Engineer: The target is a cyanobacterial transcriptional regulator of the PadR family: MAQKRKDKPQTEKPVRLSAIDEDILTVLLGREFYGLEILDELNQGRPITLSFGSLYPALNRLEKKGLISWRWGDEVDDSGGARRKYYKVTGLGANTLSGVQQYRSMLAQRSGQGQLAWRLL

The starting binder is a nanobody: QVQLQESGGGLVQAGGSLRLSCAASGYSFSAAIVGWYRQAPGKEREFVAAIGLRGFTNYADSVKGRFTISRDNAKNTVYLQMNSLKPEDTAVYYCAALYEEGDRPLFYWGQGTQVTVSS

Here is the predicted structure of the unmutated complex.
């Protein structure tokens, strides 16, 4: 009998999110954006701006992890037939983000002075 | 095919003002993040200002409070109002536009316009 149960516990580990991953998932909550719109949203008020070179690898990584998906949008009106990929968060992506944010809230609460909840009420 | 045409450069005394224009053809600026960059002789091209799809603006620290970027999508034109000019602002100024088609970023650059600030 194949007793490779060591491999199964690895599938139970939480999906790791980088800071860029969390930002992308947050921007896409309840919204569909194409890449340039995501970049534009992320760079509003960001201390160090992102480039396409940083964004697209992160989008590809998140898609491969099943945390976002995409569809083709409509053709651009100025002809040429170009369409854009519109990204949205998946159910797994939303749940993963929620779990990470919940953990960060717990950490802030245990620091004693970082009561995030009182600022949000 | 997108083409960007800058205009409005020239010679101006320190403390003076200039307004640069960048007009686009071939694609609407409403779909672009548009910026101004500059390059002084012997130096690398540096960021000056940018305006996003929804009008959010960013400026280099060296120009904050003196320069204002704006866009007029009806004229397919972006402007850089430059006030309180200093000799250090002397450079070739380039308009740049960032579009996306499919999943590819597309950068377009203008040919540049010379700004010379005399003391």
């Amino acid at each position: 009998m194949a007793q490779k149960r060591k491999d199964k516990p690895q599938t139970e580990k939480p999906v790791r999110l980088s800071a860029i991953d969390e930002d992308i998932l947050t921007v896409l909550l309840g919204r569909e954006f194409y890449g340039l719109e995501i970049l534009d949203e992320l760079n509003q008020g960001r201390p160090i701006t992102l480039s396409f070179g940083s964004l697209y690898p992160a989008l590809n990584r998140l898609e491969k992890k099943g945390l976002i998906s995409w569809r083709w949008g409509d053709e651009v009106d100025d002809s040429g037939g170009a369409r854009r990929k519109y990204y949205k968060v998946t159910g797994l992506g939303a749940n993963t983000l929620s779990g990470v944010q919940q953990y960060r809230s717990m950490l802030a609460q245990r620091s004693g002075q970082g009561q995030l909840a009182w600022r949000l009420l | 095919q997108v083409q960007l045409q800058e205009s409005g450069g020239g010679l101006v005394q320190a403390g003076g003002s200039l307004r640069l224009s960048c007009a686009a053809s071939g694609y609407s600026f409403s779909a672009a993040i548009v910026g101004w960059y500059r390059q002084a002789p012997g130096k690398e091209r540096e960021f000056v200002a940018a305006i996003g799809l929804r009008g959010f603006t960013n400026y280099a620290d060296s120009v904050k409070g003196r320069f204002t970027i704006s866009r007029d999508n009806a004229k397919n034109t972006v402007y850089l109002q430059m006030n309180s000019l200093k000799p250090e602002d002397t450079a070739v100024y380039y308009c740049a536009a960032l579009y996306e088609e499919g999943d590819r970023p597309l950068f377009y650059w203008g040919q540049g316009t010379q700004v010379t600030v005399s003391s």

How does it sit?

Analyst: Every structure and outcome here is predicted, not measured. Numbering is sequential along each chain, with no antibody scheme. The binder's Ile33 in CDR1 and Leu53 in CDR2 rest on the target helix bearing Leu36 and Asp40, while Arg54 forms salt bridges with that helix's Glu37, Asp40 and Glu41. In CDR3, Leu98 and Pro105 lie against target Phe52, and Glu100 hydrogen-bonds to target Tyr56 and the backbone of target Gly35 and Leu36. This design is our first parent, meaning the best so far.

Engineer: Is a candidate with isoleucine 33 to asparagine, glutamate 100 to phenylalanine and proline 105 to valine a poorer binder than the parent?

Analyst: Yes, it is predicted to be far poorer, with no reliable pose. Phenylalanine cannot reproduce the side-chain hydrogen bonds of binder Glu100, and asparagine offers target Leu36 less hydrophobic surface. Either loss could matter.

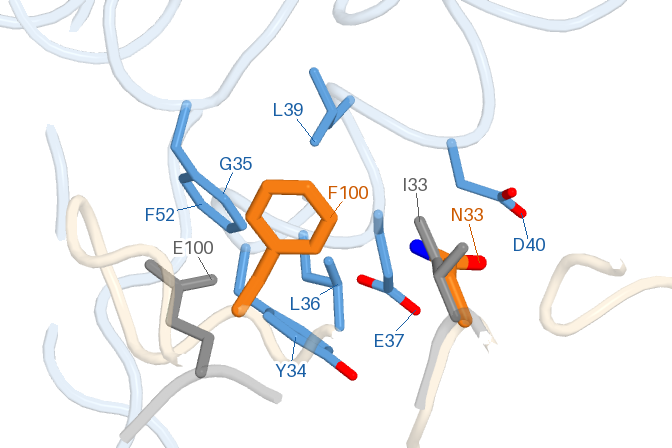
Glutamate 100 to phenylalanine and isoleucine 33 to asparagine are overlaid on the parent's pose near target Gly35, Leu36 and Asp40, with old side chains gray, new ones orange and target residues blue. These views use one predicted model apiece and draw its polar contacts as dashes; the text counts only contacts that most of the models share.

Engineer: Should I expect phenylalanine 56 to leucine, glutamate 100 to isoleucine and proline 105 to tyrosine to leave binding intact, or change it?

Analyst: Expect a large change for the worse. The binder's placement becomes uncertain. Isoleucine lacks the carboxylate that holds the target backbone, and tyrosine may be too bulky where proline meets target Phe52.

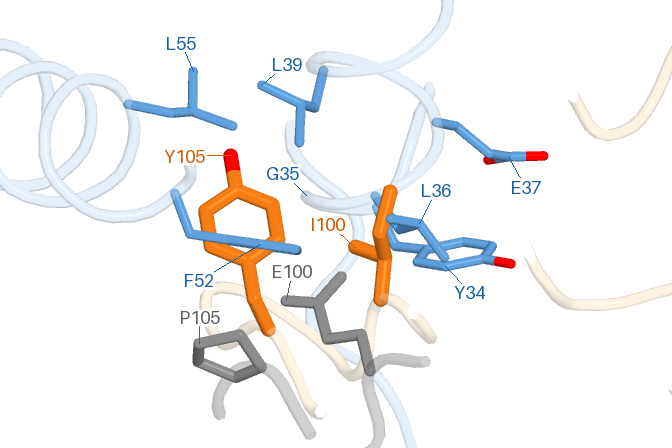
Glutamate 100 to isoleucine and proline 105 to tyrosine are overlaid on the parent's pose near target Leu36 and Phe52.

Engineer: What is the impact of tyrosine 27 to leucine, leucine 98 to phenylalanine and glycine 102 to threonine?

Analyst: Predicted binding strength is about the same, so the parent stays. Binder Thr102 keeps the backbone pairing with target Arg83, hydrogen-bonds further to that backbone and touches target Trp72. Binder Phe98, however, leaves target Leu36 and Phe52 for Ile48. Gains and losses may cancel.

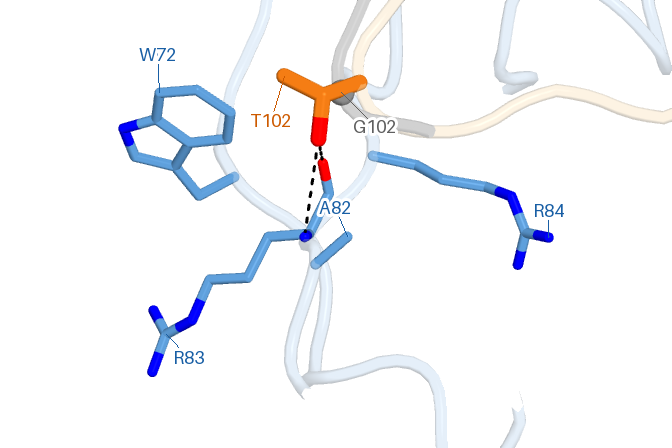
Glycine 102 to threonine appears beside target Trp72 and Arg83.

Engineer: Do phenylalanine 56 to histidine and glycine 102 to aspartate hurt or help?

Analyst: They hurt predicted binding. Binder His56 still lies against target Gln44 and adds a hydrogen bond to it, while binder Asp102 keeps the backbone pairing with target Arg83. These contacts don't explain the decline.

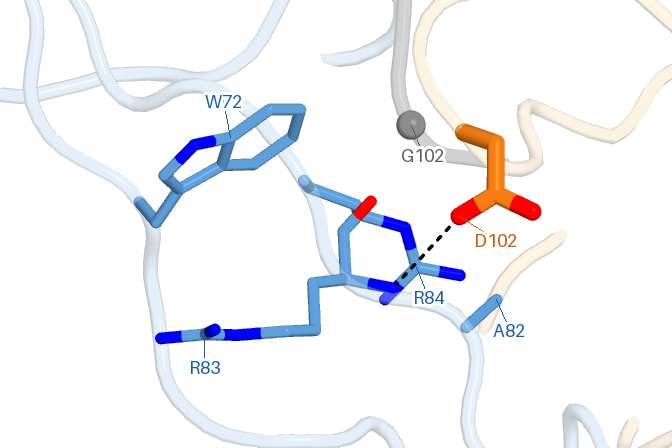
Glycine 102 to aspartate appears beside target Trp72, Arg83 and Arg84.

Engineer: Would a candidate with leucine 53 to histidine, glutamate 101 to tyrosine and proline 105 to valine bind better or worse?

Analyst: Far worse than the parent, by prediction, and without a dependable structure. In the parent, Leu53 fits against target Leu36, Glu37 and Asp40. A flat, polar histidine ring may suit that helix surface less well.

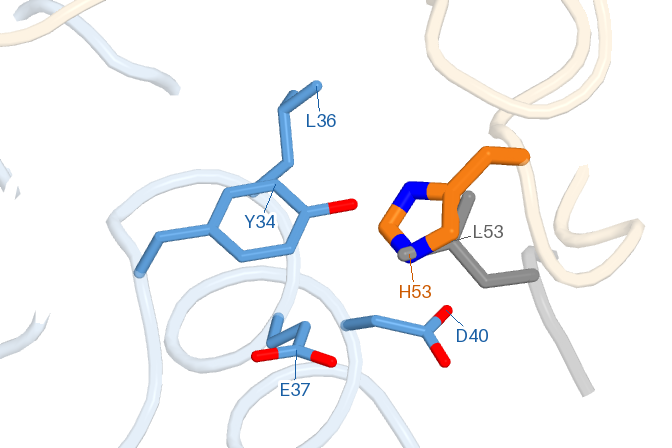
Leucine 53 to histidine is shown with target Leu36, Glu37 and Asp40.

Engineer: Do isoleucine 33 to methionine, phenylalanine 56 to asparagine and leucine 98 to glutamine make a poorer binder?

Analyst: Yes, a poorer one as modelled, and its position is unresolved. Glutamine brings a polar amide to where leucine covers target Leu36 and Phe52, and asparagine gives up the ring against target Gln44. Both plausibly weaken packing.

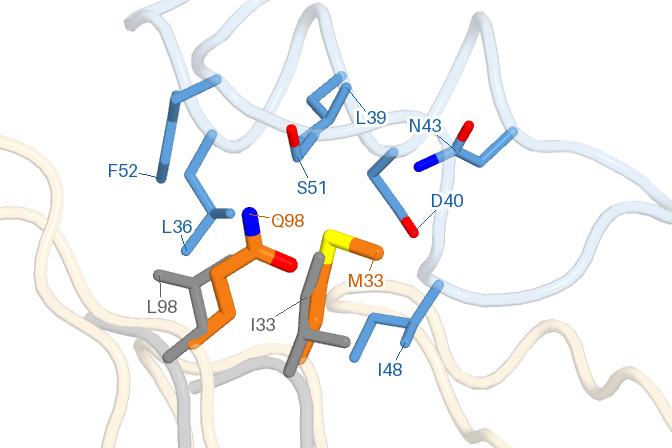
Isoleucine 33 to methionine and leucine 98 to glutamine appear with target Leu36, Asp40 and Phe52.

Engineer: Would serine 28 to proline, phenylalanine 56 to tryptophan and tyrosine 99 to proline leave binding intact?

Analyst: No, computed binding is far worse, and no clear pose emerges. The parent's Ser28 and Tyr99 only graze the target, so the prolines may act by distorting their loops. Tryptophan might also crowd target Gln44.

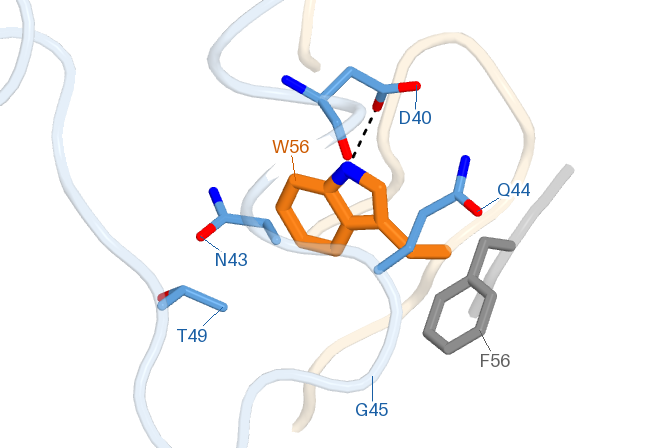
Phenylalanine 56 to tryptophan is shown near target Asn43, Gln44 and Gly45.

Engineer: How do arginine 54 to histidine, phenylalanine 56 to alanine and aspartate 103 to phenylalanine affect binding strength?

Analyst: Predicted strength falls sharply, and the new contacts are uncertain. Mostly neutral histidine is unlikely to replace arginine's salt bridges to the acidic helix. The other mutations remove the ring on target Gln44 and the charge paired with target Lys85.

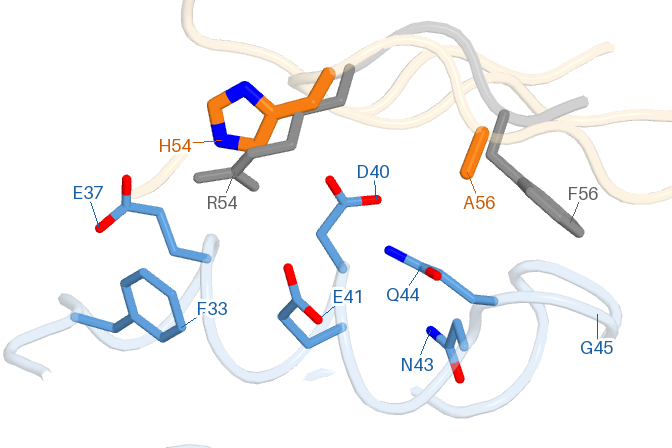
Arginine 54 to histidine and phenylalanine 56 to alanine appear with target Glu37, Asp40, Glu41 and Gln44.

Engineer: Does combining phenylalanine 56 to histidine, leucine 98 to glutamate and proline 105 to alanine hurt or help?

Analyst: It hurts badly in the prediction, leaving no trustworthy placement. Burying glutamate against hydrophobic target Leu36 and Phe52 would probably be costly, and alanine lacks proline's rigid ring. The starting design remains the parent.

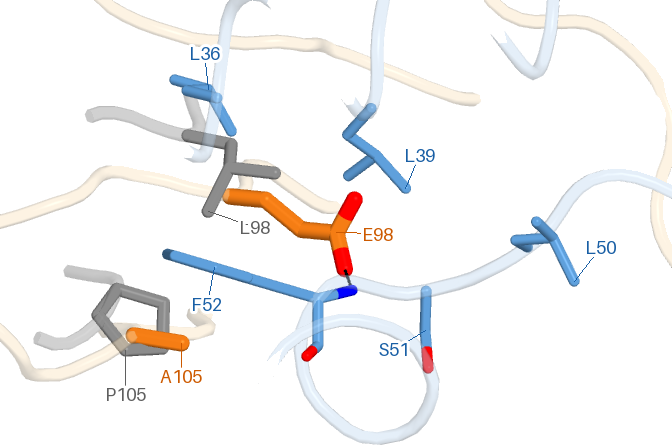
Leucine 98 to glutamate and proline 105 to alanine appear with target Leu36 and Phe52.

Engineer: With phenylalanine 56 to tyrosine, asparagine 58 to histidine and glutamate 101 to glycine, is binding better or worse?

Analyst: It is predicted to be better, and this becomes the parent. Binder Tyr56 keeps a ring on target Gln44 and, now bearing a hydroxyl, hydrogen-bonds to the backbone of target Gly45. Binder His58 settles against target Asn43, which asparagine only brushes. Binder Gly101 loosens contact with target Ala82, and binder Glu100 loses some contacts, but the binder's Tyr27 and Tyr99 now reach target Gly80. No single mutation can take the credit.

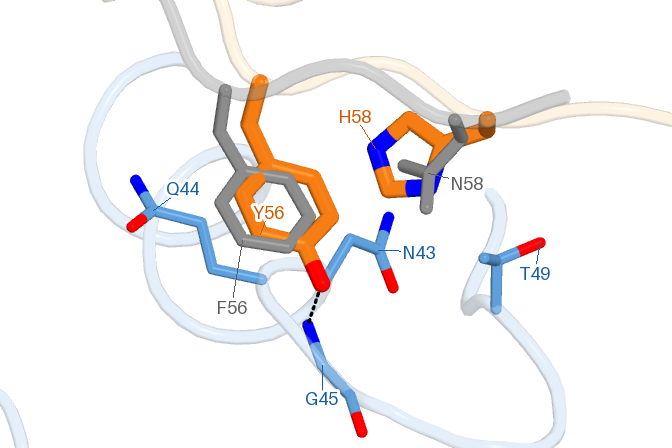
Phenylalanine 56 to tyrosine and asparagine 58 to histidine appear with target Asn43, Gln44 and Gly45.

Engineer: Is a candidate with alanine 31 to serine, leucine 53 to phenylalanine and tyrosine 56 to leucine poorer than this parent?

Analyst: Yes, far poorer by prediction, with no settled pose. Leucine cannot make tyrosine's hydrogen bond to target Gly45, and phenylalanine, although hydrophobic, may be too large for the spot beside target Leu36.

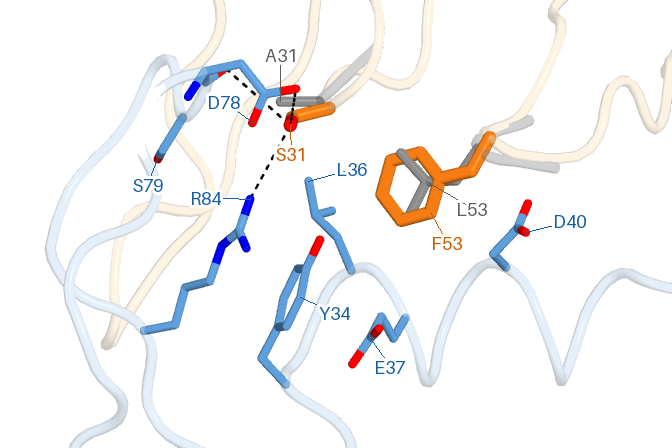
Leucine 53 to phenylalanine and alanine 31 to serine appear with target Leu36, Asp40 and Ser79.

Engineer: Should tyrosine 27 to asparagine, arginine 54 to tyrosine and aspartate 103 to alanine preserve binding or change it?

Analyst: Expect it to change, much for the worse. The candidate cannot be placed reliably. This parent's Asp103 hardly engages the target, so likelier causes are losing arginine's salt bridges with target Asp40 and Glu41, or tyrosine's packing against target Gly80 and Gly81.

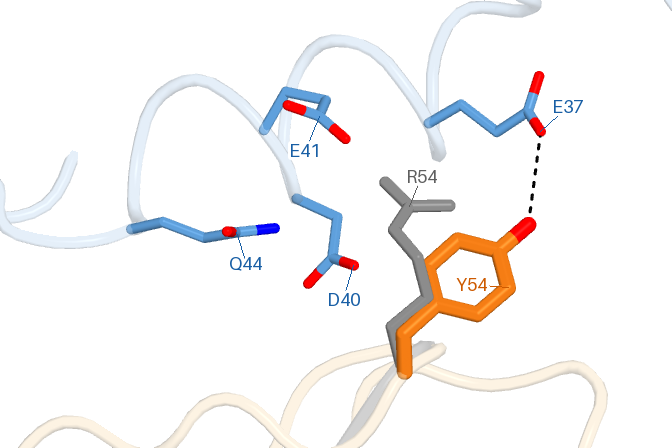
Arginine 54 to tyrosine is shown with target Glu37, Asp40 and Glu41.

Engineer: What do valine 34 to tyrosine, threonine 57 to proline and aspartate 103 to asparagine do to binding strength?

Analyst: Predicted strength increases, and all three carry forward. Binder Asn103 rests against target Tyr56 and hydrogen-bonds to target Tyr87, perhaps because a neutral amide suits those rings better than a charge. Binder Glu100 regains packing with target Gly35 and Phe52, though contacts around target Gly80 go. The binder's Tyr34 and Pro57 make no lasting target contact but could help shape the loops.

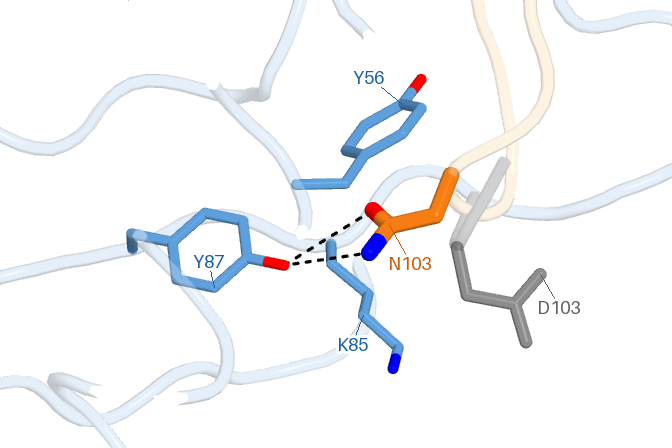
Aspartate 103 to asparagine appears with target Tyr56, Lys85 and Tyr87.

Engineer: Do serine 28 to arginine, leucine 53 to histidine and asparagine 103 to tyrosine help or hurt?

Analyst: They hurt modelled binding greatly, and the pose is in doubt. Histidine again replaces the leucine on the target helix, while tyrosine may not fit where asparagine bonds to target Tyr87.

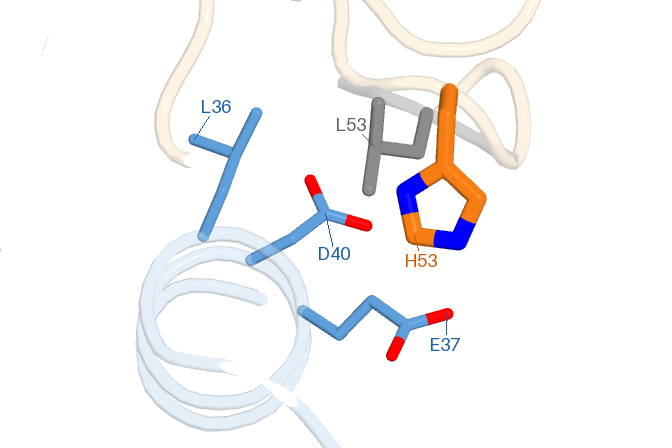
Leucine 53 to histidine is overlaid on the parent's pose beside target Leu36, Glu37 and Asp40.

Engineer: Would alanine 31 to tyrosine, leucine 53 to histidine and glutamate 100 to tryptophan give better or worse binding?

Analyst: Far worse predicted binding, with no convincing arrangement. All three positions adjoin target Leu36, so larger rings may crowd it. Tryptophan also cannot accept hydrogen bonds as glutamate does.

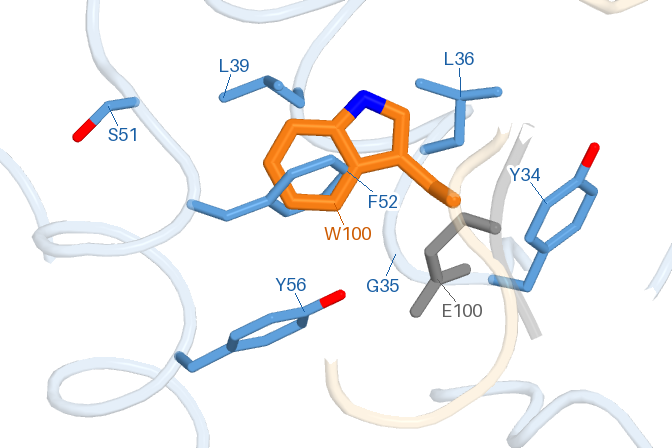
Glutamate 100 to tryptophan is overlaid on the parent's pose near target Leu36, Phe52 and Tyr56.

Engineer: Is the candidate with histidine 58 to asparagine and asparagine 103 to aspartate a poorer binder?

Analyst: Yes, it is computed to be far poorer. Binder Asn58 meets target Thr49 instead of Asn43, and binder Asp103 loses the bond to target Tyr87, only skimming target Tyr56. Binder Glu100 also loses contacts with target Gly35, Phe52 and Arg84. Both mutations restore starting residues, suggesting that at least one of the earlier substitutions matters.

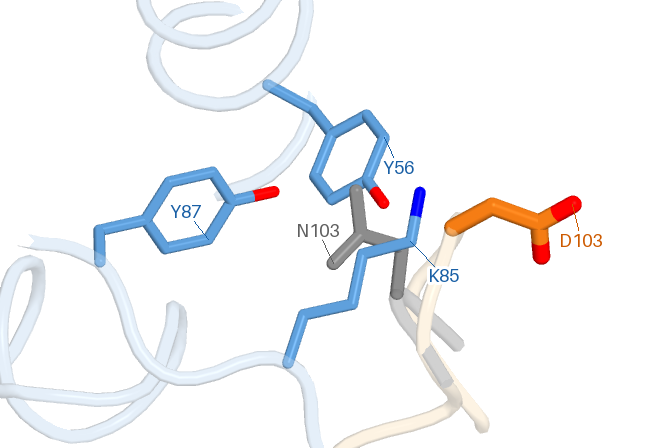
Asparagine 103 to aspartate appears with target Tyr56, Lys85 and Tyr87.

Engineer: Should I expect binding to stay intact with tyrosine 34 to valine, histidine 58 to lysine and asparagine 103 to aspartate?

Analyst: No, expect it to worsen greatly. Binder Lys58 likewise trades target Asn43 for Thr49, the bond to target Tyr87 disappears, and binder Glu100 loosens as before. New packing at target Ser79 and Gly80 apparently fails to compensate.

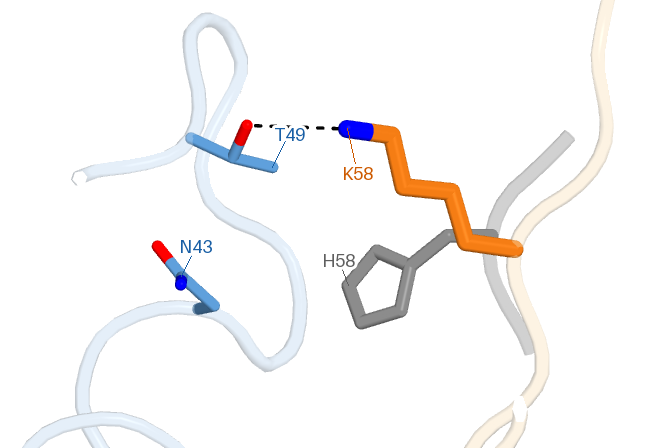
Histidine 58 to lysine is shown with target Asn43 and Thr49.

Engineer: What is the effect of leucine 53 to glutamate, arginine 104 to valine and leucine 106 to glutamine?

Analyst: Predicted binding strength drops steeply, and the complex is poorly defined. Glutamate would face target Glu37 and Asp40, where repulsion is likely. The other mutations may disturb binder Arg104's backbone hydrogen bond to target Tyr56 and binder Leu106's contact with target Ser79.

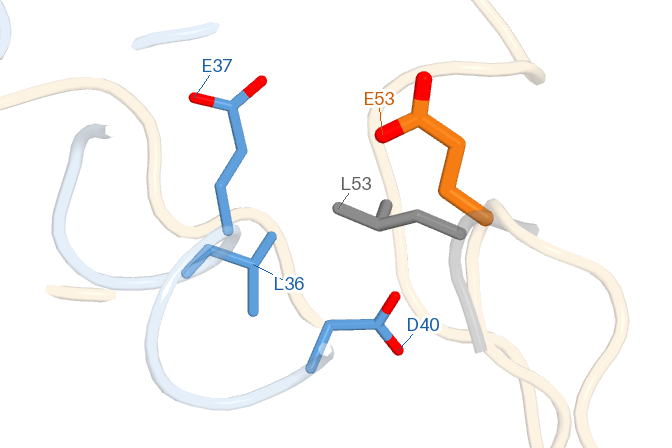
Leucine 53 to glutamate is overlaid on the parent's pose beside target Leu36, Glu37 and Asp40.

Engineer: Do alanine 32 to glycine and phenylalanine 107 to glutamate hurt or help?

Analyst: They help predicted binding, and both are kept. Neither position consistently touches the target before or after, and binder Tyr56 loses its packing against target Gly45 while keeping the hydrogen bond. The contacts don't explain the gain, though an effect on loop shape is possible.

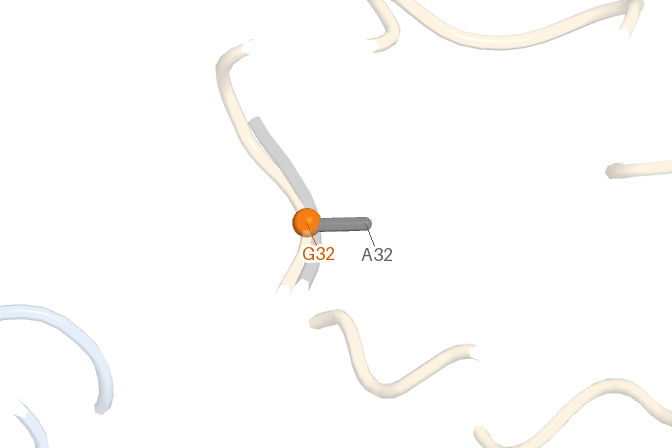
Alanine 32 to glycine is shown, with no target residue close enough to draw.

Engineer: Which design is best overall?

Analyst: That last candidate, which is predicted to bind far better than the start: QVQLQESGGGLVQAGGSLRLSCAASGYSFSAGIYGWYRQAPGKEREFVAAIGLRGYPHYADSVKGRFTISRDNAKNTVYLQMNSLKPEDTAVYYCAALYEGGNRPLEYWGQGTQVTVSS

It carries Gly32, Tyr34, Tyr56, Pro57, His58, Gly101, Asn103 and Glu107.

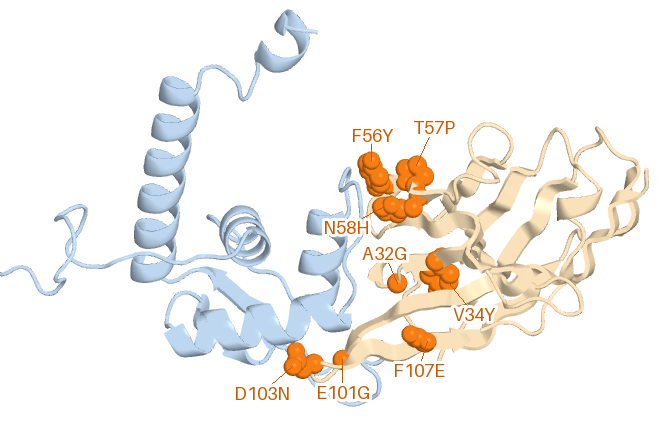
The whole final complex shows the target in pale blue and the binder in pale orange, with side chains that differ from the start as orange spheres.

Engineer: What does this target want from a binder?

Analyst: The predictions favor compact hydrophobic side chains over target Leu36 and Phe52, supplied by the binder's Ile33, Leu53, Leu98 and Pro105. They favor glutamate at binder position 100, accepting hydrogen bonds where the target helix begins, and arginine at binder position 54, facing that helix's acids. Binder position 102 pairs with target Arg83 through its backbone.

Around that core, they favor a hydroxyl-bearing ring at binder position 56 for target Gln44 and Gly45, histidine at 58 for target Asn43, and a neutral amide at 103 for target Tyr56 and Tyr87.

On the binder, they argue against rings or an acid at 53, losing the charge at 54, polar residues at 98, hydrophobic residues at 100, and giving up His58 and Asn103 together. Every candidate combines mutations, so each preference at a single position remains an inference.